# Designing a minibinder for a putative aminoglycoside phosphotransferase

The target is a putative aminoglycoside phosphotransferase from Streptomyces.

Target sequence: MHGDFGPNNVLLDPDTFEVTAVVDWEFAHLGDPVEDLAWCEWIVRTHHPEHRIALGYFFRAYGGEVPPWRVRRTAMLTRCEELRQFCDRWEPNGPGVRLWQGRAAATADWQE

Starting binder sequence: SEEERMARFRRRFRELVERAKKRAEEAKTLEEAYKVLREAADELARLQKEYGIPERERLAFAIALMATLLSSGIFAEFNQ

Predicted structure:
């Protein structure tokens, strides 16, 4: 279970498409749709830029209120900082810390 | 009951995804594929509202739909 948290923490049964989502209890403290929505967007922008046009359809399928860009970007930056801090606790000033510093900087430069 | 309501929702979600996946696999153009995606997204939004799915769970179903369709047909080729 450890390490399953994030936009890909939704577990699917490929035969039934039943959602067995497992959310890290620490992030369940927030259980915040804004944070989860923004992080899904971050993953698409970072790792799947070819599917960026699909973000609009993702938001439509979600069906809830989609916060303004500035709110979503702030949520992304907050999560990047949380991940930087996690890496720093594991290995101070290690490669993970530098990785997330760079990702936060890139995220801060994004436009909607 | 709550359990029965959710079981019915999950069954309808599964059927929705299966229909959309088949249509996505049959699409001949990217335009057709995005039309399938848009229509499936709209249908899921309506279904989730109909069954009163909590906002947090709506996100999970939206992710599952998108992941499935973007791995299908022309979309899978686009990931190259």
């Amino acid at each position: 279970m450890h390490g399953d948290f994030g936009p890909n923490n939704v577990l699917l049964d490929p035969d039934t498409f039943e959602v067995t989502a497992v959310v890290d209890w620490e992030f369940a403290h927030l259980g915040d749709p804004v944070e989860d929505l923004a992080w899904c967007e971050w993953i698409v922008r970072t790792h799947h830029p070819e599917h960026r046009i699909a973000l609009g359809y993702f938001f439509r399928a979600y069906g809830g209120e989609v916060p303004p860009w500035r709110v979503r970007r702030t949520a992304m930056l907050t999560r990047c900082e949380e991940l930087r801090q996690f890496c720093d606790r594991w290995e101070p000033n290690g490669p993970g810390v530098r990785l997330w510093q760079g990702r936060a900087a890139a995220t801060a430069d994004w436009q909607e | 009951s709550e359990e029965e309501r959710m079981a019915r929702f999950r069954r309808r979600f599964r059927e929705l995804v299966e229909r959309a996946k088949k249509r996505a696999e049959e699409a001949k153009t990217l335009e057709e594929a995005y039309k399938v995606l848009r229509e499936a997204a709209d249908e899921l939004a309506r279904l989730q509202k109909e069954y009163g799915i909590p906002e947090r769970e709506r996100l999970a179903f939206a992710i599952a739909l998108m992941a499935t369709l973007l791995s299908s047909g022309i979309f899978a080729e686009f990931n190259q």

Every structure and binding outcome here is a computer prediction, not a laboratory measurement.

## R38E

The binder's Arg38, on helix 2, lies against the target's Tyr57 and the likewise positive Arg60. What does reversing its charge do?

Predicted affinity stays about the same. Glu38 keeps the Tyr57 contact and forms a salt bridge with Arg60, perhaps too exposed to water to add much. The starting sequence remains the working design.

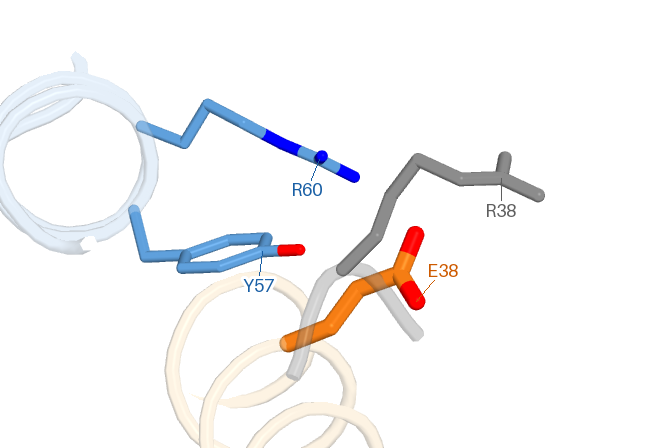
R38E beside Tyr57 and Arg60, with the old side chain gray, the new one orange and target residues blue. These views use one predicted model apiece and draw its polar contacts as dashes; the text follows the consensus of the predictions, so the two can differ.

## A60L

Ala60, on binder helix 3, has no steady target contact. Does a larger hydrophobic side chain matter here?

The modelled interaction is essentially unchanged. Leu60 finds no lasting partner either, so alanine stays.

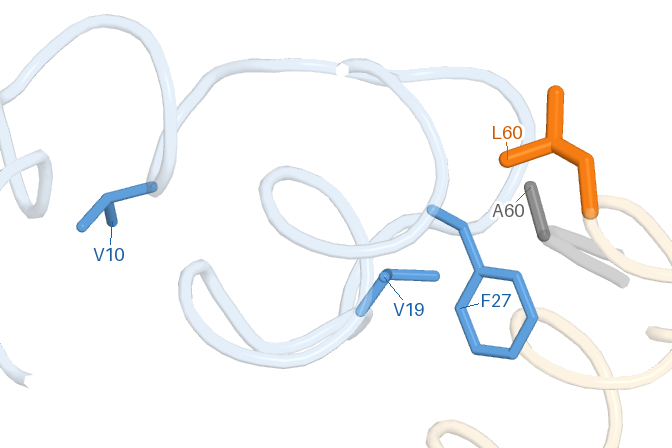
A60L with target residues Val10, Val19 and Phe27.

## Y34W

The binder's Tyr34 rests against the target's Ile53 and Tyr57. How does tryptophan compare?

Predicted affinity holds level. Trp34 keeps both contacts and adds target Ala54, while binder Arg56 reaches target His29. Either ring seems adequate, and tyrosine is retained.

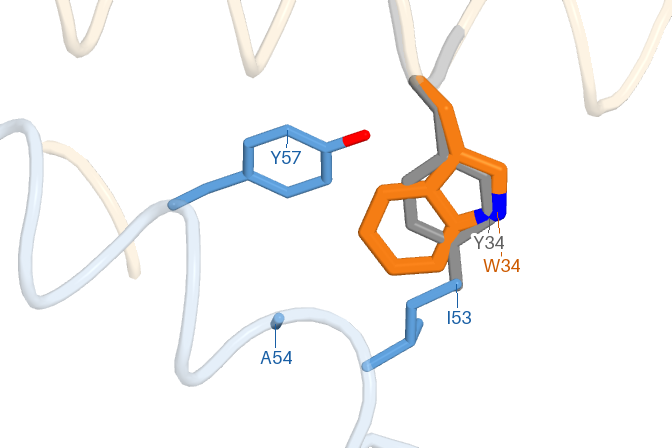
Y34W with target Ile53, Ala54 and Tyr57, the old binder overlaid on the new pose.

## A45M

Ala45, on binder helix 2, only grazes the target's Arg60 and Ala61. What if it becomes methionine?

There is no real change in the modelled interaction. Met45 leans on Arg60, and binder Arg58 hydrogen-bonds to the backbone of target Tyr62, apparently to little effect. Alanine stays.

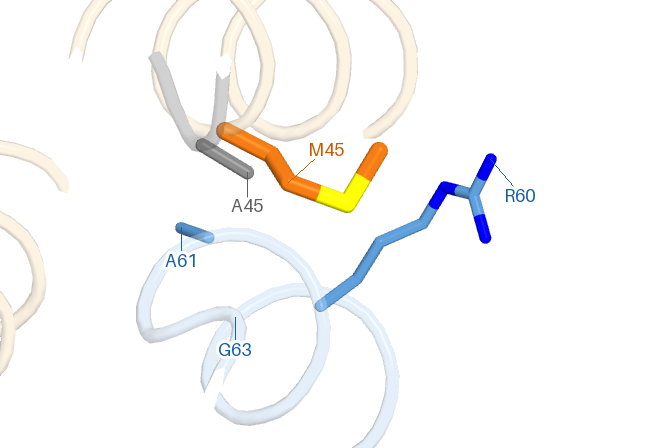
A45M near target Arg60, Ala61 and Gly63.

## R38L + L70K

Binder Arg38 touches target Tyr57 and Arg60, and binder Leu70 touches target His51 and Ala54. What comes of removing one charge and adding another?

Predicted affinity ends up about where it was. In a shifted pose, Leu38 keeps both neighbours, while Lys70 retains His51, loses Ala54 and hydrogen-bonds to target His48. Gains and losses may cancel, and neither replacement is kept.

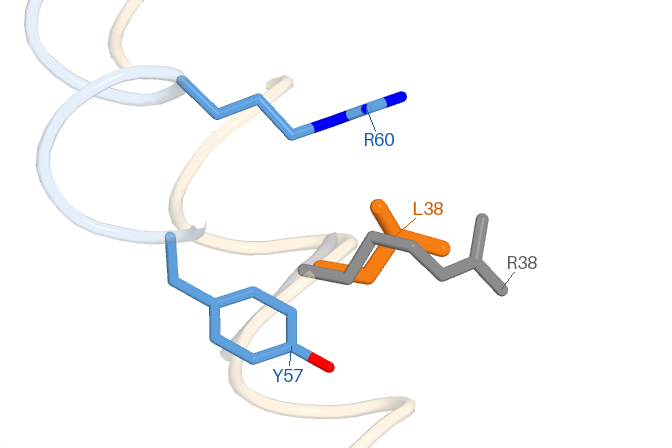
R38L with target Tyr57 and Arg60, the old binder overlaid on the new pose.

## A64F

Ala64, on binder helix 3, lacks a consistent target partner. Would an aromatic ring make a difference?

The modelled interaction is about as strong as before. Phe64 reaches Val19 in a target loop, probably too peripheral a contact to count, and is not adopted.

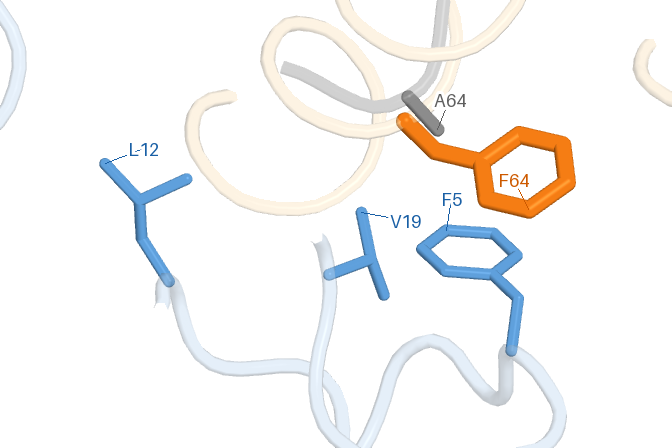
A64F with target Phe5, Leu12 and Val19.

## R58N + N79S

The binder's Arg58, on helix 3, lies against target Tyr62, and its Asn79, in the terminal loop, hydrogen-bonds to target His51. How do smaller polar residues fare?

Predicted affinity increases greatly, and both replacements enter the working design. The binder repositions, with Asn58 hydrogen-bonding to the backbone of target Ala61 and Tyr62. Ser79 hydrogen-bonds to target His48 and, through its own backbone, to target Glu50.

Elsewhere in the binder, Tyr34 gains a hydrogen bond to the Glu50 backbone, while Gln48 and Glu55 lose theirs to the target. Short polar side chains may allow a closer fit, though this variant cannot apportion the credit.

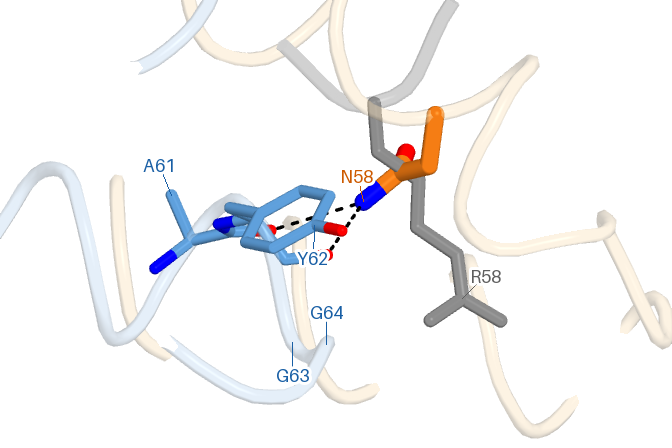
R58N beside target Ala61, Tyr62, Gly63 and Gly64.

## R38E + I63M

Binder Arg38 now touches target Tyr57, while binder Ile63 sits against target Cys40 and Phe58. What happens with glutamate and methionine?

The modelled interaction gets weaker, and the pair is dropped. Glu38 forms its salt bridge with target Arg60 and Met63 keeps isoleucine's partners, but binder Phe78 leaves target Glu50. Since R38E alone was neutral earlier, flexible methionine may fit less snugly than isoleucine.

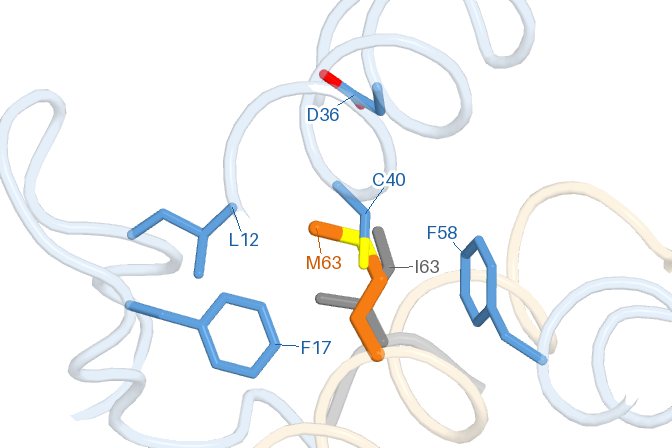
I63M among target Leu12, Phe17, Asp36, Cys40 and Phe58.

## S79D

The binder's Ser79 hydrogen-bonds to target His48 and Glu50. Can aspartate take its place?

Predicted affinity decreases, so serine stays. The pose moves, and Asp79 holds His48 but loses the backbone bond to Glu50, plausibly because the two negative charges repel.

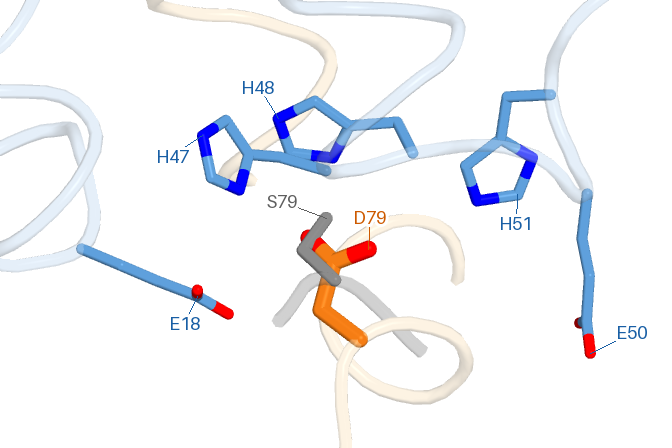
S79D with target Glu18, His47, His48, Glu50 and His51.

## V17N + F75Q

Val17, on binder helix 1, makes no lasting target contact. Phe75, on helix 4, rests on target His51 and hydrogen-bonds to it through its own backbone. What if both turn polar?

The modelled interaction gets much weaker, and both replacements are discarded. Neither Asn17 nor Gln75 steadily touches the target. Losing the hold on His51 is a likely cause, though removing two hydrophobic side chains could also unsettle the binder's fold.

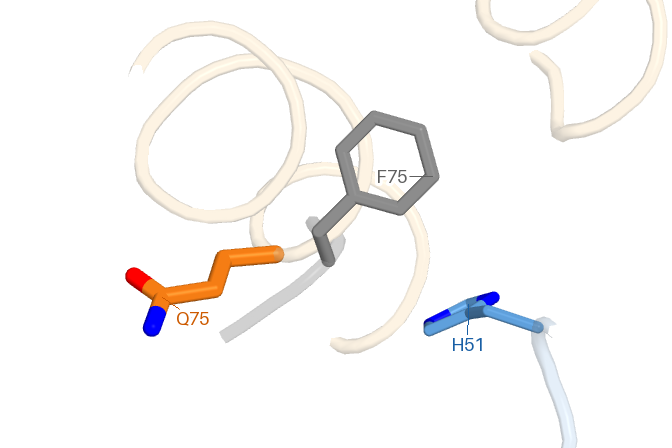
F75Q beside target His51.

## R38E + E55R

Binder Arg38 contacts target Tyr57, and binder Glu55 lies along the target's loop at Gly63 and Gly64. What does exchanging their charges do?

Predicted affinity decreases sharply, so the working design stands. Glu38 pairs with target Arg60, while Arg55 moves to target Pro33 and Tyr62. The binder shifts, and its Asn58 loses the bond to target Ala61. The longer arginine may displace helix 3, although it is not tested alone.

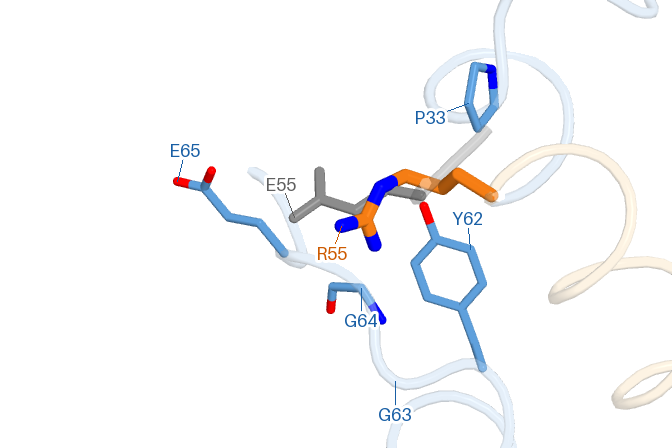
E55R with target Pro33, Tyr62, Gly63, Gly64 and Glu65.

## Q48A

Gln48, on binder helix 2, originally bonded to the backbone of target Ala61 but now has no steady partner. Does trimming it matter?

The modelled interaction gets stronger, and Ala48 is carried forward. It has no steady partner either, so contacts do not explain the gain. Alanine's preference for helices is one possibility.

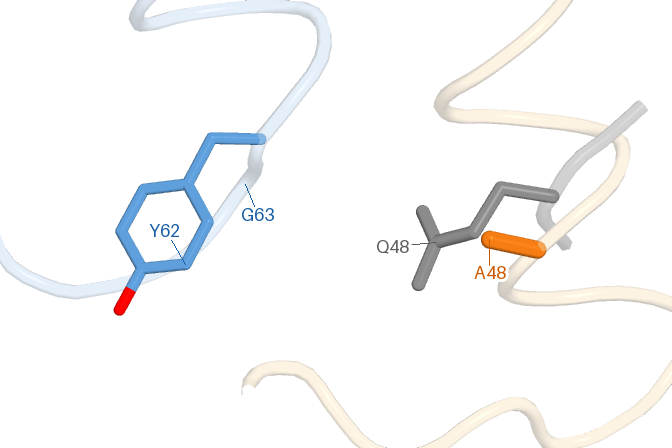
Q48A near target Tyr62 and Gly63.

## I63K

The binder's Ile63 nestles against target Cys40 and Phe58. How does lysine behave there?

Predicted affinity decreases steeply, and isoleucine remains. Lys63 keeps both contacts and forms a salt bridge with target Asp24, but binder Leu70 and Ser79 let go of target His48, and binder Phe78 leaves target His51. Placing a charge against this hydrophobic patch probably costs more than the bridge returns.

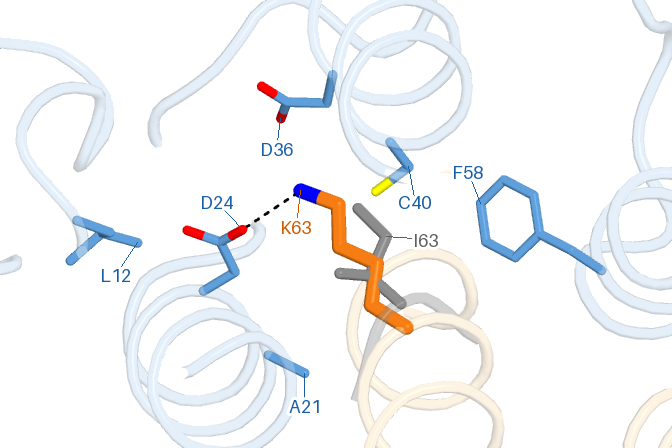
I63K among target Leu12, Ala21, Asp24, Asp36, Cys40 and Phe58.

## R56H + M66F

On binder helix 3, Arg56 touches target Pro33 and hydrogen-bonds to the backbone of target Gly31, while Met66 meets target Ala54 and Phe58. What if both carry rings?

The result is a far weaker modelled interaction, and neither is kept. His56 retains Pro33 but loses the hydrogen bond. Phe66 adds target Tyr57, yet binder Ala62 and Leu70 lose target Tyr62 and His48, respectively. The missing bond, crowding by phenylalanine, or both could be responsible.

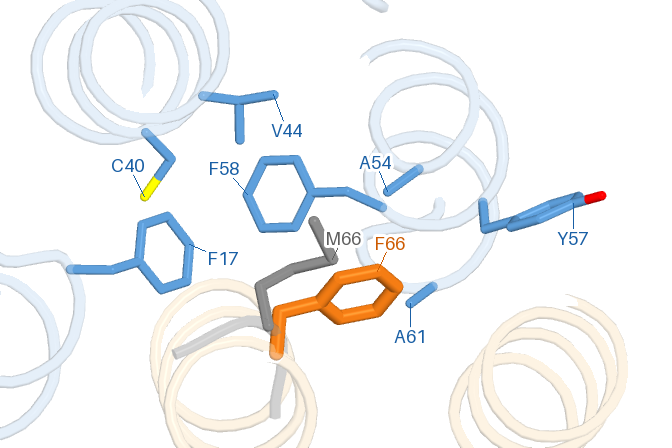
M66F among target Phe17, Cys40, Val44, Ala54, Tyr57, Phe58 and Ala61.

## R56M + A62L

Binder Arg56 engages target Gly31 and Pro33, and binder Ala62 tucks against target Phe58, Ala61 and Tyr62. How do methionine and leucine compare?

Predicted affinity decreases drastically, and the pair is set aside. No reliable bound arrangement emerges, so the new contacts are unknown. Leucine may overfill alanine's space, but losing Arg56, as in the previous variant, may also matter.

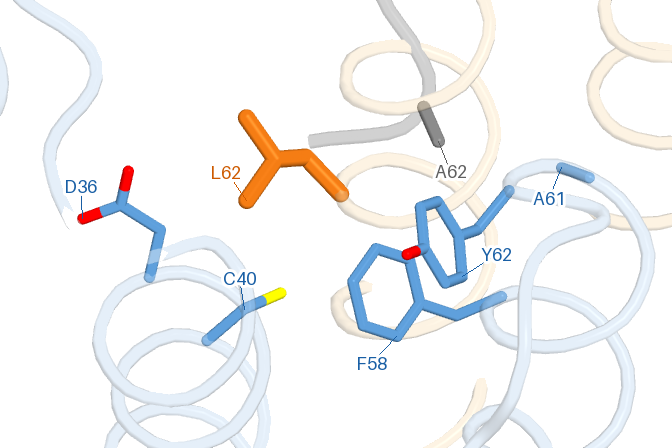
A62L overlaid on the earlier design's pose, with target Asp36, Cys40, Phe58, Ala61 and Tyr62.

## N58R

The binder's Asn58 hydrogen-bonds to the backbone of target Ala61 and Tyr62. What happens if arginine returns while Ser79 stays?

The modelled interaction gets much weaker. Arg58 merely brushes target Tyr62 and Gly63 in a shifted pose, although binder Glu55 regains its bond to Tyr62. This single reversal supports keeping Asn58, whose value likely lies in gripping the target backbone.

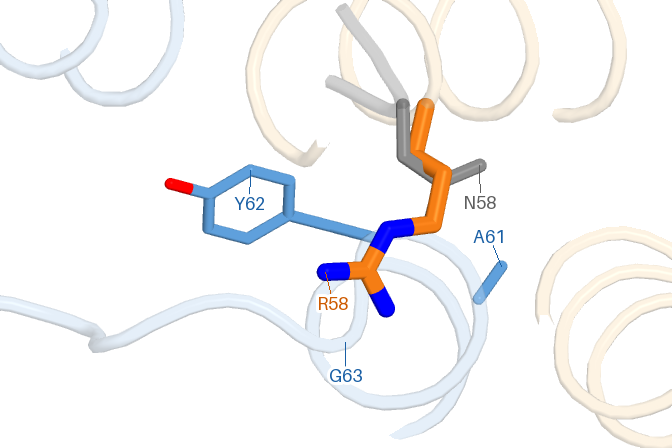
N58R beside target Ala61, Tyr62 and Gly63.

## R38E + A60M

Binder Arg38 lies against target Tyr57 and the like-charged Arg60, while binder Ala60 has no stable contact. What do glutamate and methionine do together?

Predicted affinity increases, and both join the working design. The pose adjusts, Glu38 forms a salt bridge with target Arg60, and Met60 reaches target Asp36. Charge pairing and extra reach may cooperate. R38E alone was neutral in the starting design and A60M is untested alone, so neither earns sole credit.

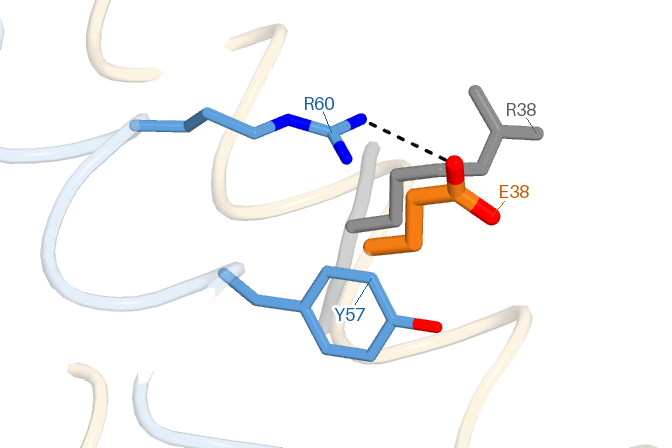
R38E beside target Tyr57 and Arg60.

## The resulting design

The best design overall carries R38E + Q48A + R58N + A60M + N79S. Its predicted affinity is far above that of the start, and its interface is modelled with confidence.

Final binder sequence: SEEERMARFRRRFRELVERAKKRAEEAKTLEEAYKVLEEAADELARLAKEYGIPERENLMFAIALMATLLSSGIFAEFSQ

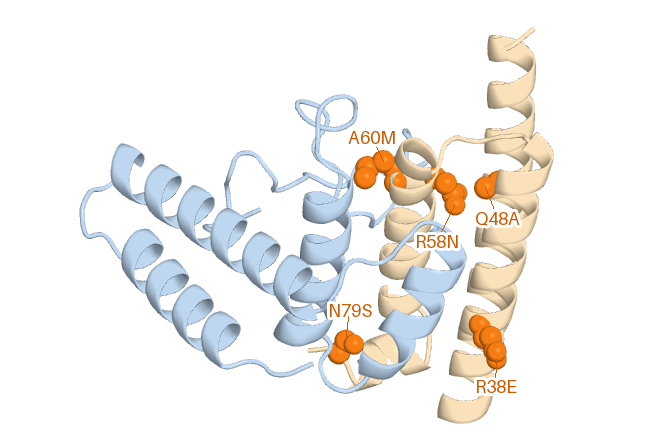
The whole final complex, with the target pale blue, the binder pale orange and side chains that differ from the start as orange spheres.

## What this target wants from a binder

The predictions favor a hydrophobic face on binder helix 3, with Leu59, Ala62, Ile63 and Met66 gathered around target Phe58. Alongside it, binder Leu37, Ala41 and an aromatic residue at 34 cover target Tyr57.

Around that core, they favor short hydrogen-bonding side chains: asparagine at binder position 58 for the target's Ala61 and Tyr62 backbone, and serine at 79 for its His48 and Glu50. Alanine is preferred at binder position 48, as is glutamate at 38 combined with methionine at 60. The binder's Glu55, Arg56, Ala62, Met66 and Phe75 look worth preserving, though that evidence comes only from paired replacements.

The predictions argue against lysine at binder position 63, aspartate at 79 and arginine at 58. Extra bulk at 45 or 64 brings no clear predicted gain, and a new salt bridge is not, by itself, a reason to expect tighter binding.